User: How does a nanobody grip a site of short helices and loops, where greasy side chains lie beside charged ones and burying a polar group without a partner is costly? The target is a glutathione S-transferase, N-terminal domain protein.

Target sequence: MRIIWGRANSSNVMKLLWFAAETGMPYERRDAGGAYGLTQDAAYKAMNPNALVPVLQEPDGWALWESNSILRYLAGSTPGGEALYPAEARARAGIERWMDWQLAHLSAPMTTIFFTHVRIPEAERDWPATEAARQKAAALWALLDQRLEGRDFIEERFSLADIVLGIFAHRWFALPVERPELPNLRRWYDGLCRRPGYATHVCVPMT

Starting nanobody: EVQLVESGGGLVQAGGSLRLSCVASGITIDGRFLAWYRQPPGNERDWVATIGLFYTKYADSVKGRFTVSRDNAKNTLYLQMNSLEPEDTATYYCWDYWNEIWGQGTLVTVSS

Co-folded model of the target and the binder:
Amino acid sequence: MRIIWGRANSSNVMKLLWFAAETGMPYERRDAGGAYGLTQDAAYKAMNPNALVPVLQEPDGWALWESNSILRYLAGSTPGGEALYPAEARARAGIERWMDWQLAHLSAPMTTIFFTHVRIPEAERDWPATEAARQKAAALWALLDQRLEGRDFIEERFSLADIVLGIFAHRWFALPVERPELPNLRRWYDGLCRRPGYATHVCVPMT
Amino acid sequence: EVQLVESGGGLVQAGGSLRLSCVASGITIDGRFLAWYRQPPGNERDWVATIGLFYTKYADSVKGRFTVSRDNAKNTLYLQMNSLEPEDTATYYCWDYWNEIWGQGTLVTVSS
Repeated sequence: MRIIWGRANSSNVMKLLWFAAETGMPYERRDAGGAYGLTQDAAYKAMNPNALVPVLQEPDGWALWESNSILRYLAGSTPGGEALYPAEARARAGIERWMDWQLAHLSAPMTTIFFTHVRIPEAERDWPATEAARQKAAALWALLDQRLEGRDFIEERFSLADIVLGIFAHRWFALPVERPELPNLRRWYDGLCRRPGYATHVCVPMT
Repeated sequence: EVQLVESGGGLVQAGGSLRLSCVASGITIDGRFLAWYRQPPGNERDWVATIGLFYTKYADSVKGRFTVSRDNAKNTLYLQMNSLEPEDTATYYCWDYWNEIWGQGTLVTVSS
């Protein structure tokens, strides 16, 4: 049985749990990171020298880290996963650009917003820094809203692009932040909330 | 093993300065949300300062006197404490918001 190492409330772990629900992929999840610890153990660091979650471990002991790389690997090695990450070059490139965009642009401002609202006590919060992050996040979400005009999904069909961005969409809509009106983004998010895997693994209280 | 190890505490006269260090091992501090706290004798632990990605905040009692910073190359968080007052006497701890771990603390005593 392949193992997904990581606490269920990690955004990057949620990517894998949602993928598994969409594809029916069998797996075992083991807690690691945060209050669960383990990521600093020599055995864990042998799998992931960064001491972060998630890690995918195959039955033969082979291990992979970086959640977006894990998603692409699983899409190519899980029955039905090819629908989420097609082999045709232009379709694949269209999906990959959004996965890279999530890492390069969306993660930092969304992490700042998340920590302020969820992890940092109110007296300790830097509101000017959080407002700057909110403005950057709002501009990035506006680009996706424009992309979603007339579309049900970010690309032609539900794909890994929807998975990696959908993780952060829940945080955007569930946190008490000022949001511009982005009707295509709202419609897309509401559609994701109707998917059983998203509802189970992503649309949960933030901790 | 993730560890935060504070050092640089000691006895100092009022008006003096100290620089505290928190050396991290088992994590990389670059981009992480970290804090300094202090516990005065017989009292609860009080927040001093927070640093994160583009993020710096100070308690009102230390604003203008203390500066938090980090040196990513040395994996070290600093607290520069100037214009020290007897009320700054405490054990100072660093805190990692990500892993939710404390350092062991370093004692600062400010004499009048």

Model: It has to match both shape and polarity. All structures and binding effects here are computational predictions, not experimental measurements. Numbering runs sequentially along each chain, without an antibody scheme. Each step edits the binder and is compared with the incumbent, the best design so far.

User: In which direction do p.Phe33Asp in CDR1 and p.Tyr55Ser in CDR2 shift affinity?

Model: Downward; predicted affinity drops sharply. Binder Phe33 lies against target Thr112, Phe115 and Ile120. Binder Tyr55 nestles among target Thr112, Ile120, Arg125, Asp126 and Ala129, hydrogen bonding to Thr116 and the Asp126 backbone. The variant cannot be placed reliably, plausibly because aspartate brings charge to a greasy patch and serine is too short to replace a ring.

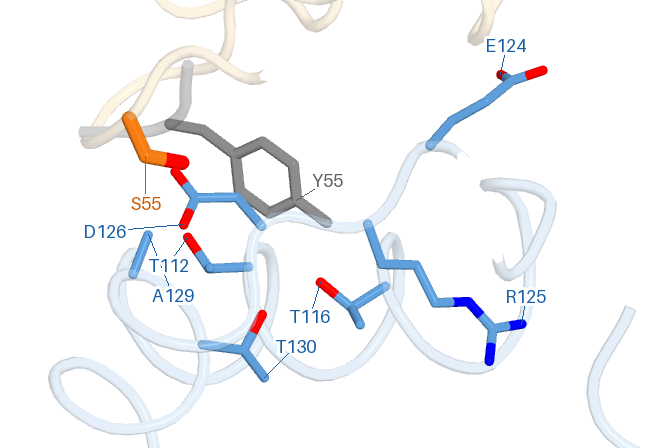
The p.Tyr55Ser edit, overlaid on the earlier pose near target Thr116 and Asp126, with the old side chain gray, the new one orange and target residues blue. Each close-up shows one of several predicted models, with close polar atoms joined by dashes; the discussion ignores those that don't recur across predictions.

User: Do p.Gly26Asn in CDR1 and p.Tyr55His render the binder less effective?

Model: Yes, far less effective in the prediction. Position 26 trades a backbone hydrogen bond to target Gln40 for a hydrogen bond to target Lys45. His55 still meets target Asp126 and Ala129 but loses tyrosine's hydrogen bonds, suggesting the smaller ring falls short. Binder Thr56 also lets go of target Asp126, and binder Trp98 of target Thr111.

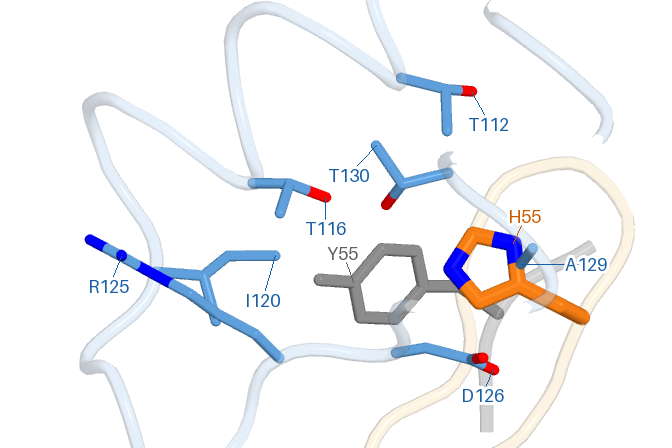
The p.Tyr55His edit beside target Thr116, Asp126 and Ala129.

User: What consequence do p.Thr56His and p.Lys57His in CDR2, with p.Tyr97Arg in CDR3, have for binding?

Model: Predicted binding becomes stronger, making this the incumbent. Arg97 keeps tyrosine's contact with target Phe115 and Ile120 while replacing its hydrogen bond to target Glu124 with a salt bridge. Arginine's hydrocarbon stem and charged tip suit that mixed surface. His56 and His57 preserve the backbone-mediated hydrogen bonds to target Asp126 and Arg125, and binder Phe54 gains contact with target Ala108, Pro109 and Thr112. No single edit can take the credit.

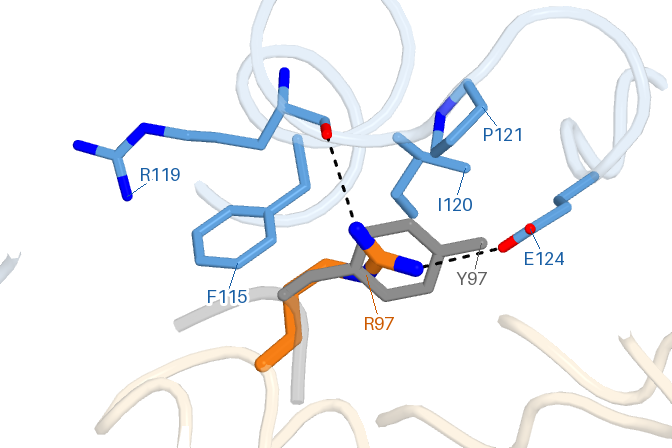
The p.Tyr97Arg edit beside target Phe115, Ile120 and Glu124.

User: Which way does affinity move with p.Gly26Ser, p.Phe54Trp and p.Tyr55Thr?

Model: Steeply downward, the prediction says, with no dependable pose. Binder Gly26 only grazes the target, but Phe54 in CDR2 covers a helical surface including target Ala108, Pro109, Ala129 and Ala133. Tryptophan may be too bulky there, while threonine probably cannot span the space that Tyr55 fills.

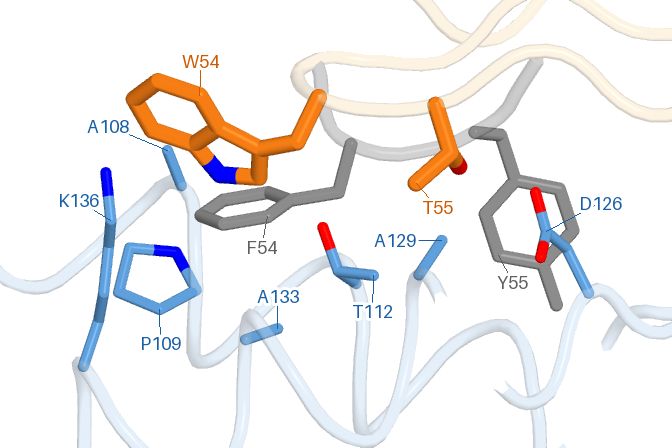
The p.Phe54Trp and p.Tyr55Thr edits, overlaid on the earlier pose near target Pro109, Thr112 and Ala129.

User: Is the binder less effective with p.Thr50Ser and p.Tyr55Val, both in CDR2?

Model: Yes, it is predicted to be much less effective, and its placement is uncertain. Binder Thr50 has no persistent target contact, so suspicion falls mainly on position 55. Valine is hydrophobic but offers neither tyrosine's reach nor its hydroxyl.

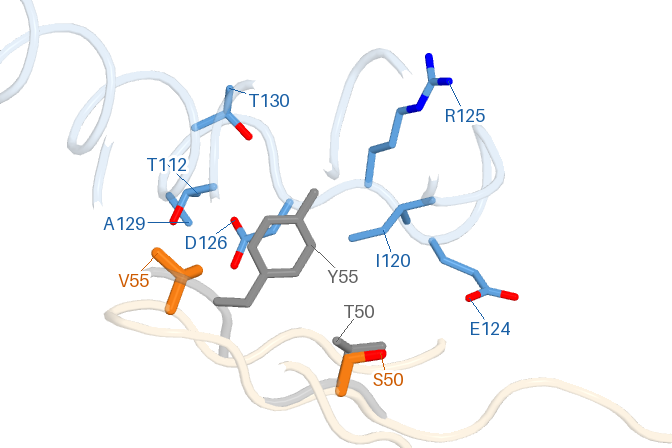
The p.Tyr55Val and p.Thr50Ser edits, overlaid on the earlier pose near target Ile120, Glu124 and Asp126.

User: What happens to binding with p.Phe33Gln, p.Phe54Glu and p.Arg97Lys?

Model: Computed binding becomes far weaker, and no convincing complex emerges. Rings that cover largely nonpolar target surface, around Phe115 and Pro109, give way to polar groups that are costly to strip of water. Lysine keeps the charge that pairs with target Glu124, but its own effect cannot be separated.

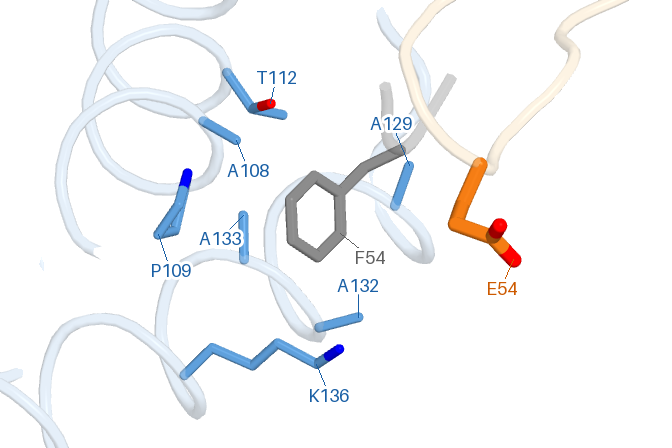
The p.Phe54Glu edit, overlaid on the earlier pose near target Ala108, Pro109 and Ala133.

User: Where do p.Leu53Glu in CDR2, with p.Arg97Tyr and p.Trp98Asn in CDR3, send affinity?

Model: Upward; affinity likely rises, and this becomes the incumbent. Glu53 touches target Ala108 as leucine did. Tyr97 stays against target Phe115 and Ile120, with a hydrogen bond to Glu124 replacing the salt bridge. Position 98 shifts from target Thr111 to Phe115. These contacts do not explain the gain, though they suggest that neither 53 nor 98 needs a large hydrophobe.

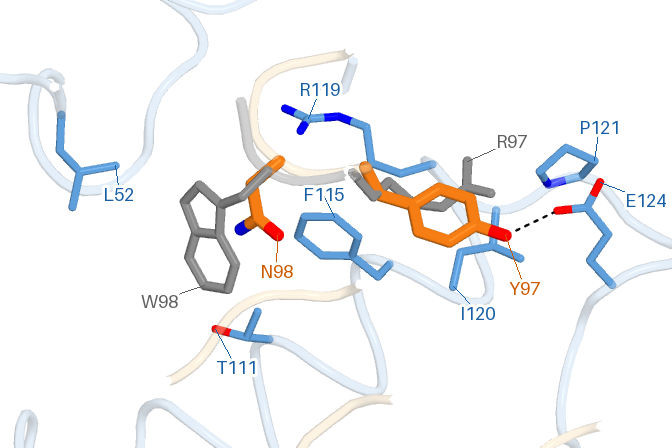
The p.Arg97Tyr and p.Trp98Asn edits beside target Thr111, Phe115 and Glu124.

User: Do p.Phe54Thr, p.Tyr55Phe and p.His57Arg make it a less effective binder?

Model: Yes, far less effective by prediction, without a trustworthy pose. Phenylalanine keeps the ring at 55 but lacks the hydroxyl for hydrogen bonding. Threonine would cover less of the target helices than Phe54, and arginine would bring positive charge near target Arg125, where His57 rests. Any of these could contribute.

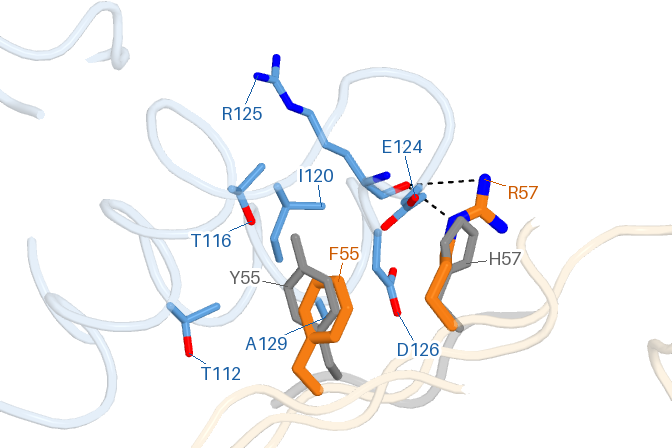
The p.Tyr55Phe and p.His57Arg edits beside target Thr116, Arg125 and Asp126.

User: How is binding affected by p.Asn98Leu and p.Ile101Trp in CDR3?

Model: Hardly at all; predicted binding is about the same, so the incumbent stays. Asn98 rests against target Phe115, whereas Leu98 only brushes it and nearby residues. Trp101 loses isoleucine's faint contact with target Gln40. The added hydrophobic bulk apparently finds nothing to fill.

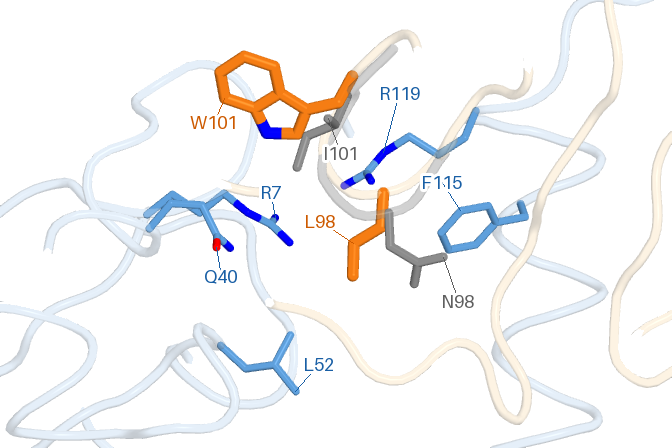
The p.Asn98Leu and p.Ile101Trp edits near target Gln40, Leu52 and Phe115.

User: In which direction do p.Phe33Leu and p.Glu53Val shift affinity?

Model: Downward; a large drop is expected, and the binder finds no reliable position. Leucine is greasy but may not reproduce Phe33's flat fit against target Thr112, Phe115 and Ile120. Valine, branching close to the backbone, could also disturb CDR2 beside target Ala108.

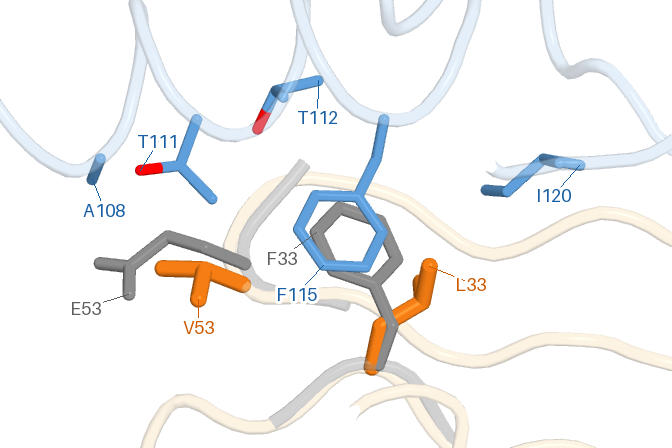
The p.Phe33Leu and p.Glu53Val edits, overlaid on the earlier pose near target Ala108, Phe115 and Ile120.

User: Do p.Arg32Asn in CDR1 and p.Tyr97Arg render the binder less effective?

Model: No, more effective in the prediction, and the incumbent now carries both. Arg97 restores the salt bridge to target Glu124 while still lying against Phe115 and Ile120. Binder Arg32 only skims target Asn50 and Leu52, and Asn32 makes no lasting contact. The salt bridge is a tempting explanation, but it is not isolated, and an earlier gain came with its removal.

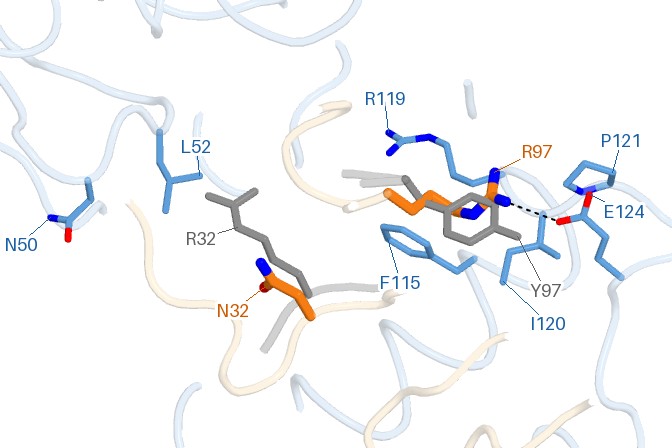
The p.Tyr97Arg and p.Arg32Asn edits near target Asn50, Phe115 and Glu124.

User: What consequence do p.Glu53Leu, p.His56Ala and p.His57Lys have?

Model: Modelled binding becomes much weaker. The edited positions keep their contacts with target Ala108 and the Glu124 to Asp126 stretch, and binder Thr50 even gains a hydrogen bond to Glu124. However, binder Phe54 loses target Pro109 and Thr112, and framework Tyr37 no longer presses against Glu124. The edits may change how CDR2 sits, harming their neighbours' fit.

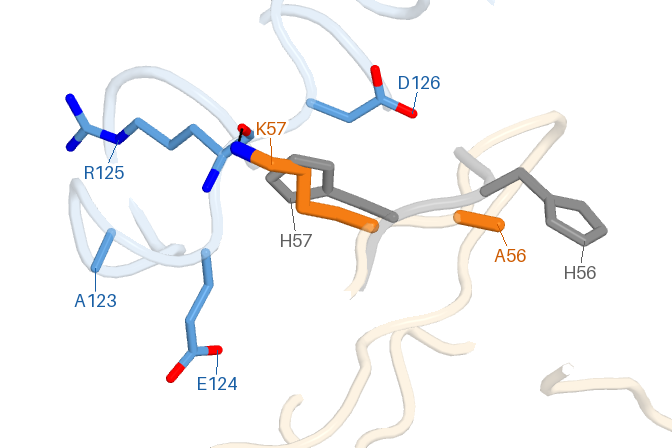
The p.His57Lys and p.His56Ala edits beside target Glu124, Arg125 and Asp126.

User: Which way does affinity go with p.His57Lys and, in CDR3, p.Glu100Lys?

Model: Downward; predicted affinity falls a long way, and the binder adopts a different pose. Lys57 leaves target Glu124, Arg125 and Asp126 for Val118, hydrogen bonding to its backbone. Lys100 loses glutamate's contact with target Gly34. Since Lys57 fits the original pose in the starting design, the charge reversal at 100, or the combination, may be responsible.

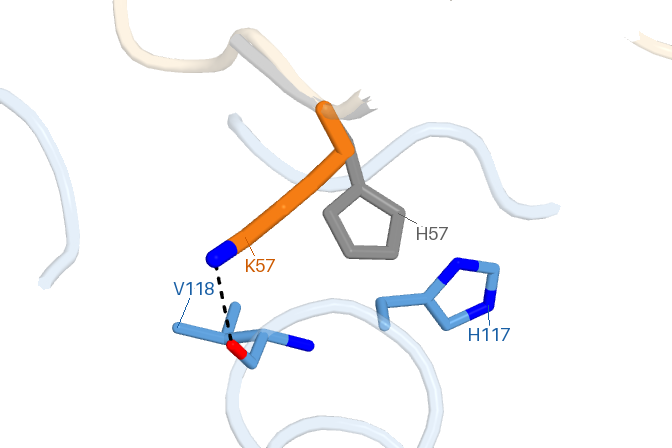
The p.His57Lys edit near target His117 and Val118, with the old binder overlaid on the new pose.

User: Is the binder less effective with p.His57Ala, p.Asn99Leu and p.Glu100Tyr?

Model: Yes, much less effective as computed, with no settled pose. Alanine removes the ring lying along target Glu124, Arg125 and Asp126. In CDR3, Asn99 only grazes target Ala51 and Leu52, while Glu100 meets target Gly34. Greasier replacements might reshape that loop, but the cause is unresolved.

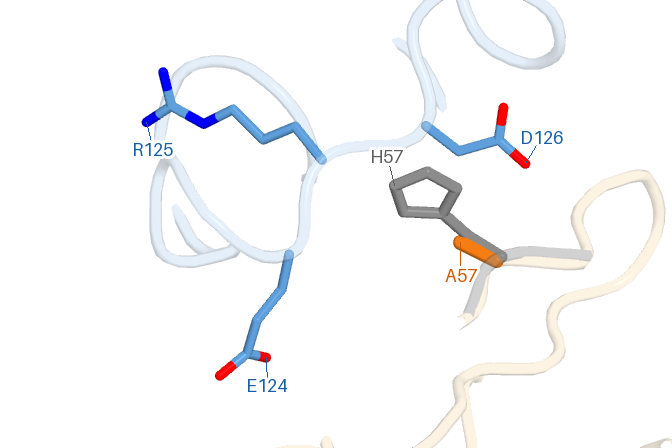
The p.His57Ala edit, overlaid on the earlier pose near target Glu124, Arg125 and Asp126.

User: What do p.Phe33Asn and p.Tyr55Ala do to binding?

Model: Predicted binding becomes far weaker, and the complex is poorly defined. Both rings that meet target Thr112 and Ile120 disappear, along with tyrosine's hydrogen bonds. Small replacements would probably leave this central surface uncovered.

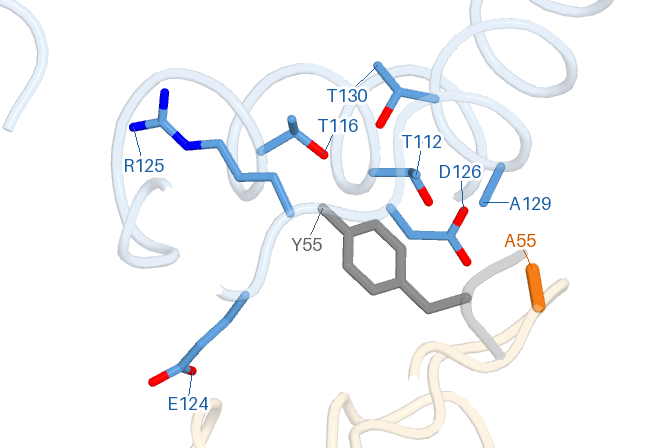
The p.Tyr55Ala edit, overlaid on the earlier pose near target Thr112, Thr116 and Asp126.

User: How does affinity shift with p.Ile27Leu in CDR1, p.His57Arg and p.Arg97Gly?

Model: Downward; a steep fall is expected, with no credible placement. Binder Ile27 merely brushes target Asn50. Glycine at 97 removes the side chain linking target Phe115, Ile120 and Glu124, a likely cost. Arginine at 57 again accompanies a loss, though never as the sole edit.

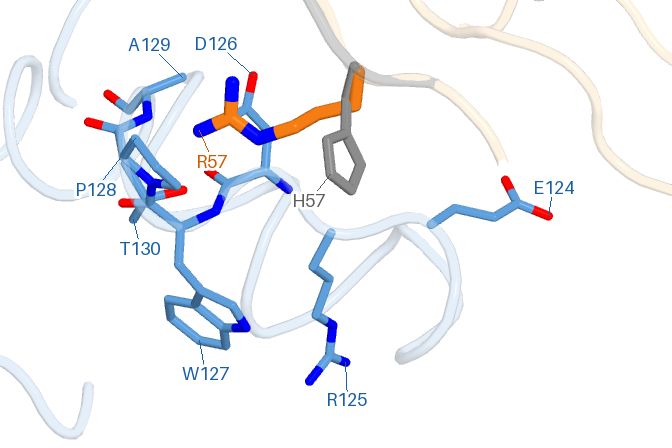
The p.His57Arg edit, overlaid on the earlier pose near target Glu124, Arg125 and Asp126.

User: Do p.Gly26Arg, p.Ile27Thr and p.Phe54Tyr render the binder less effective?

Model: No; it is predicted to be about equally effective, and the incumbent stays. Positions 26 and 27 remain at the fringe, near target Lys45, Pro49 and Asn50. Tyr54 keeps phenylalanine's contacts except target Lys136, suggesting that the ring matters and a hydroxyl adds little.

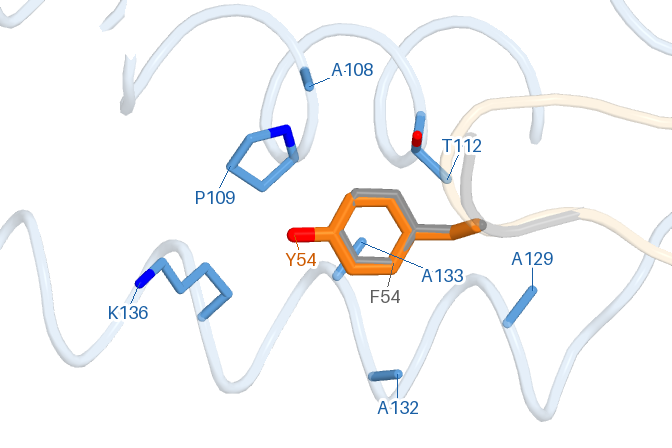
The p.Phe54Tyr edit beside target Pro109, Ala133 and Lys136.

User: Which design comes out best overall?

Model: The incumbent carrying p.Arg32Asn, p.Leu53Glu, p.Thr56His, p.Lys57His, p.Tyr97Arg and p.Trp98Asn. Its predicted binding is far better than the start's, with a confidently modelled interface.

Final sequence: EVQLVESGGGLVQAGGSLRLSCVASGITIDGNFLAWYRQPPGNERDWVATIGEFYHHYADSVKGRFTVSRDNAKNTLYLQMNSLEPEDTATYYCWDRNNEIWGQGTLVTVSS

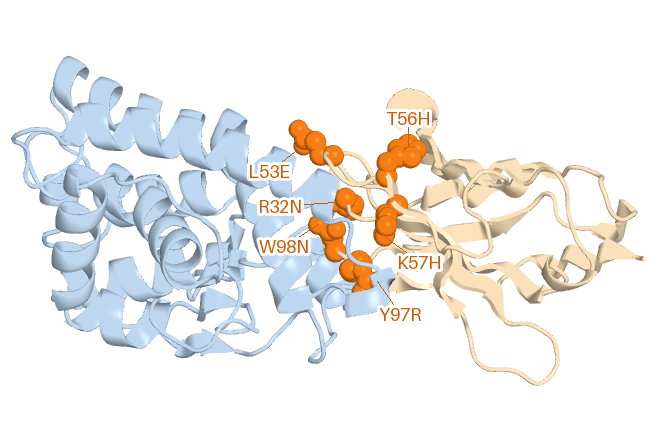
The whole final complex, with the target pale blue, the binder pale orange and side chains that differ from the start as orange spheres.

User: What does this target want from a binder?

Model: The predictions favor an aromatic core: binder Phe33 against target Phe115 and Ile120, phenylalanine or tyrosine at 54 over the alanine-rich helical surface, and Tyr55 hydrogen bonding to target Thr116 and the Asp126 backbone.

At 97 they favor a long side chain, arginine or tyrosine, that lies against target Phe115 and Ile120 and offers a polar tip to Glu124. Binder Tyr37 and Trp47 also meet Glu124. Histidines at 56 and 57 suit the adjoining target loop, while polar Glu53 and Asn98 are accommodated, and 26, 27 and 101 appear tolerant.

They argue against shrinking or charging the aromatic core, stripping the side chain from 97, or casually replacing His57 or Glu100. Because the edits all come in groups, these are patterns across designs rather than proven effects of single residues.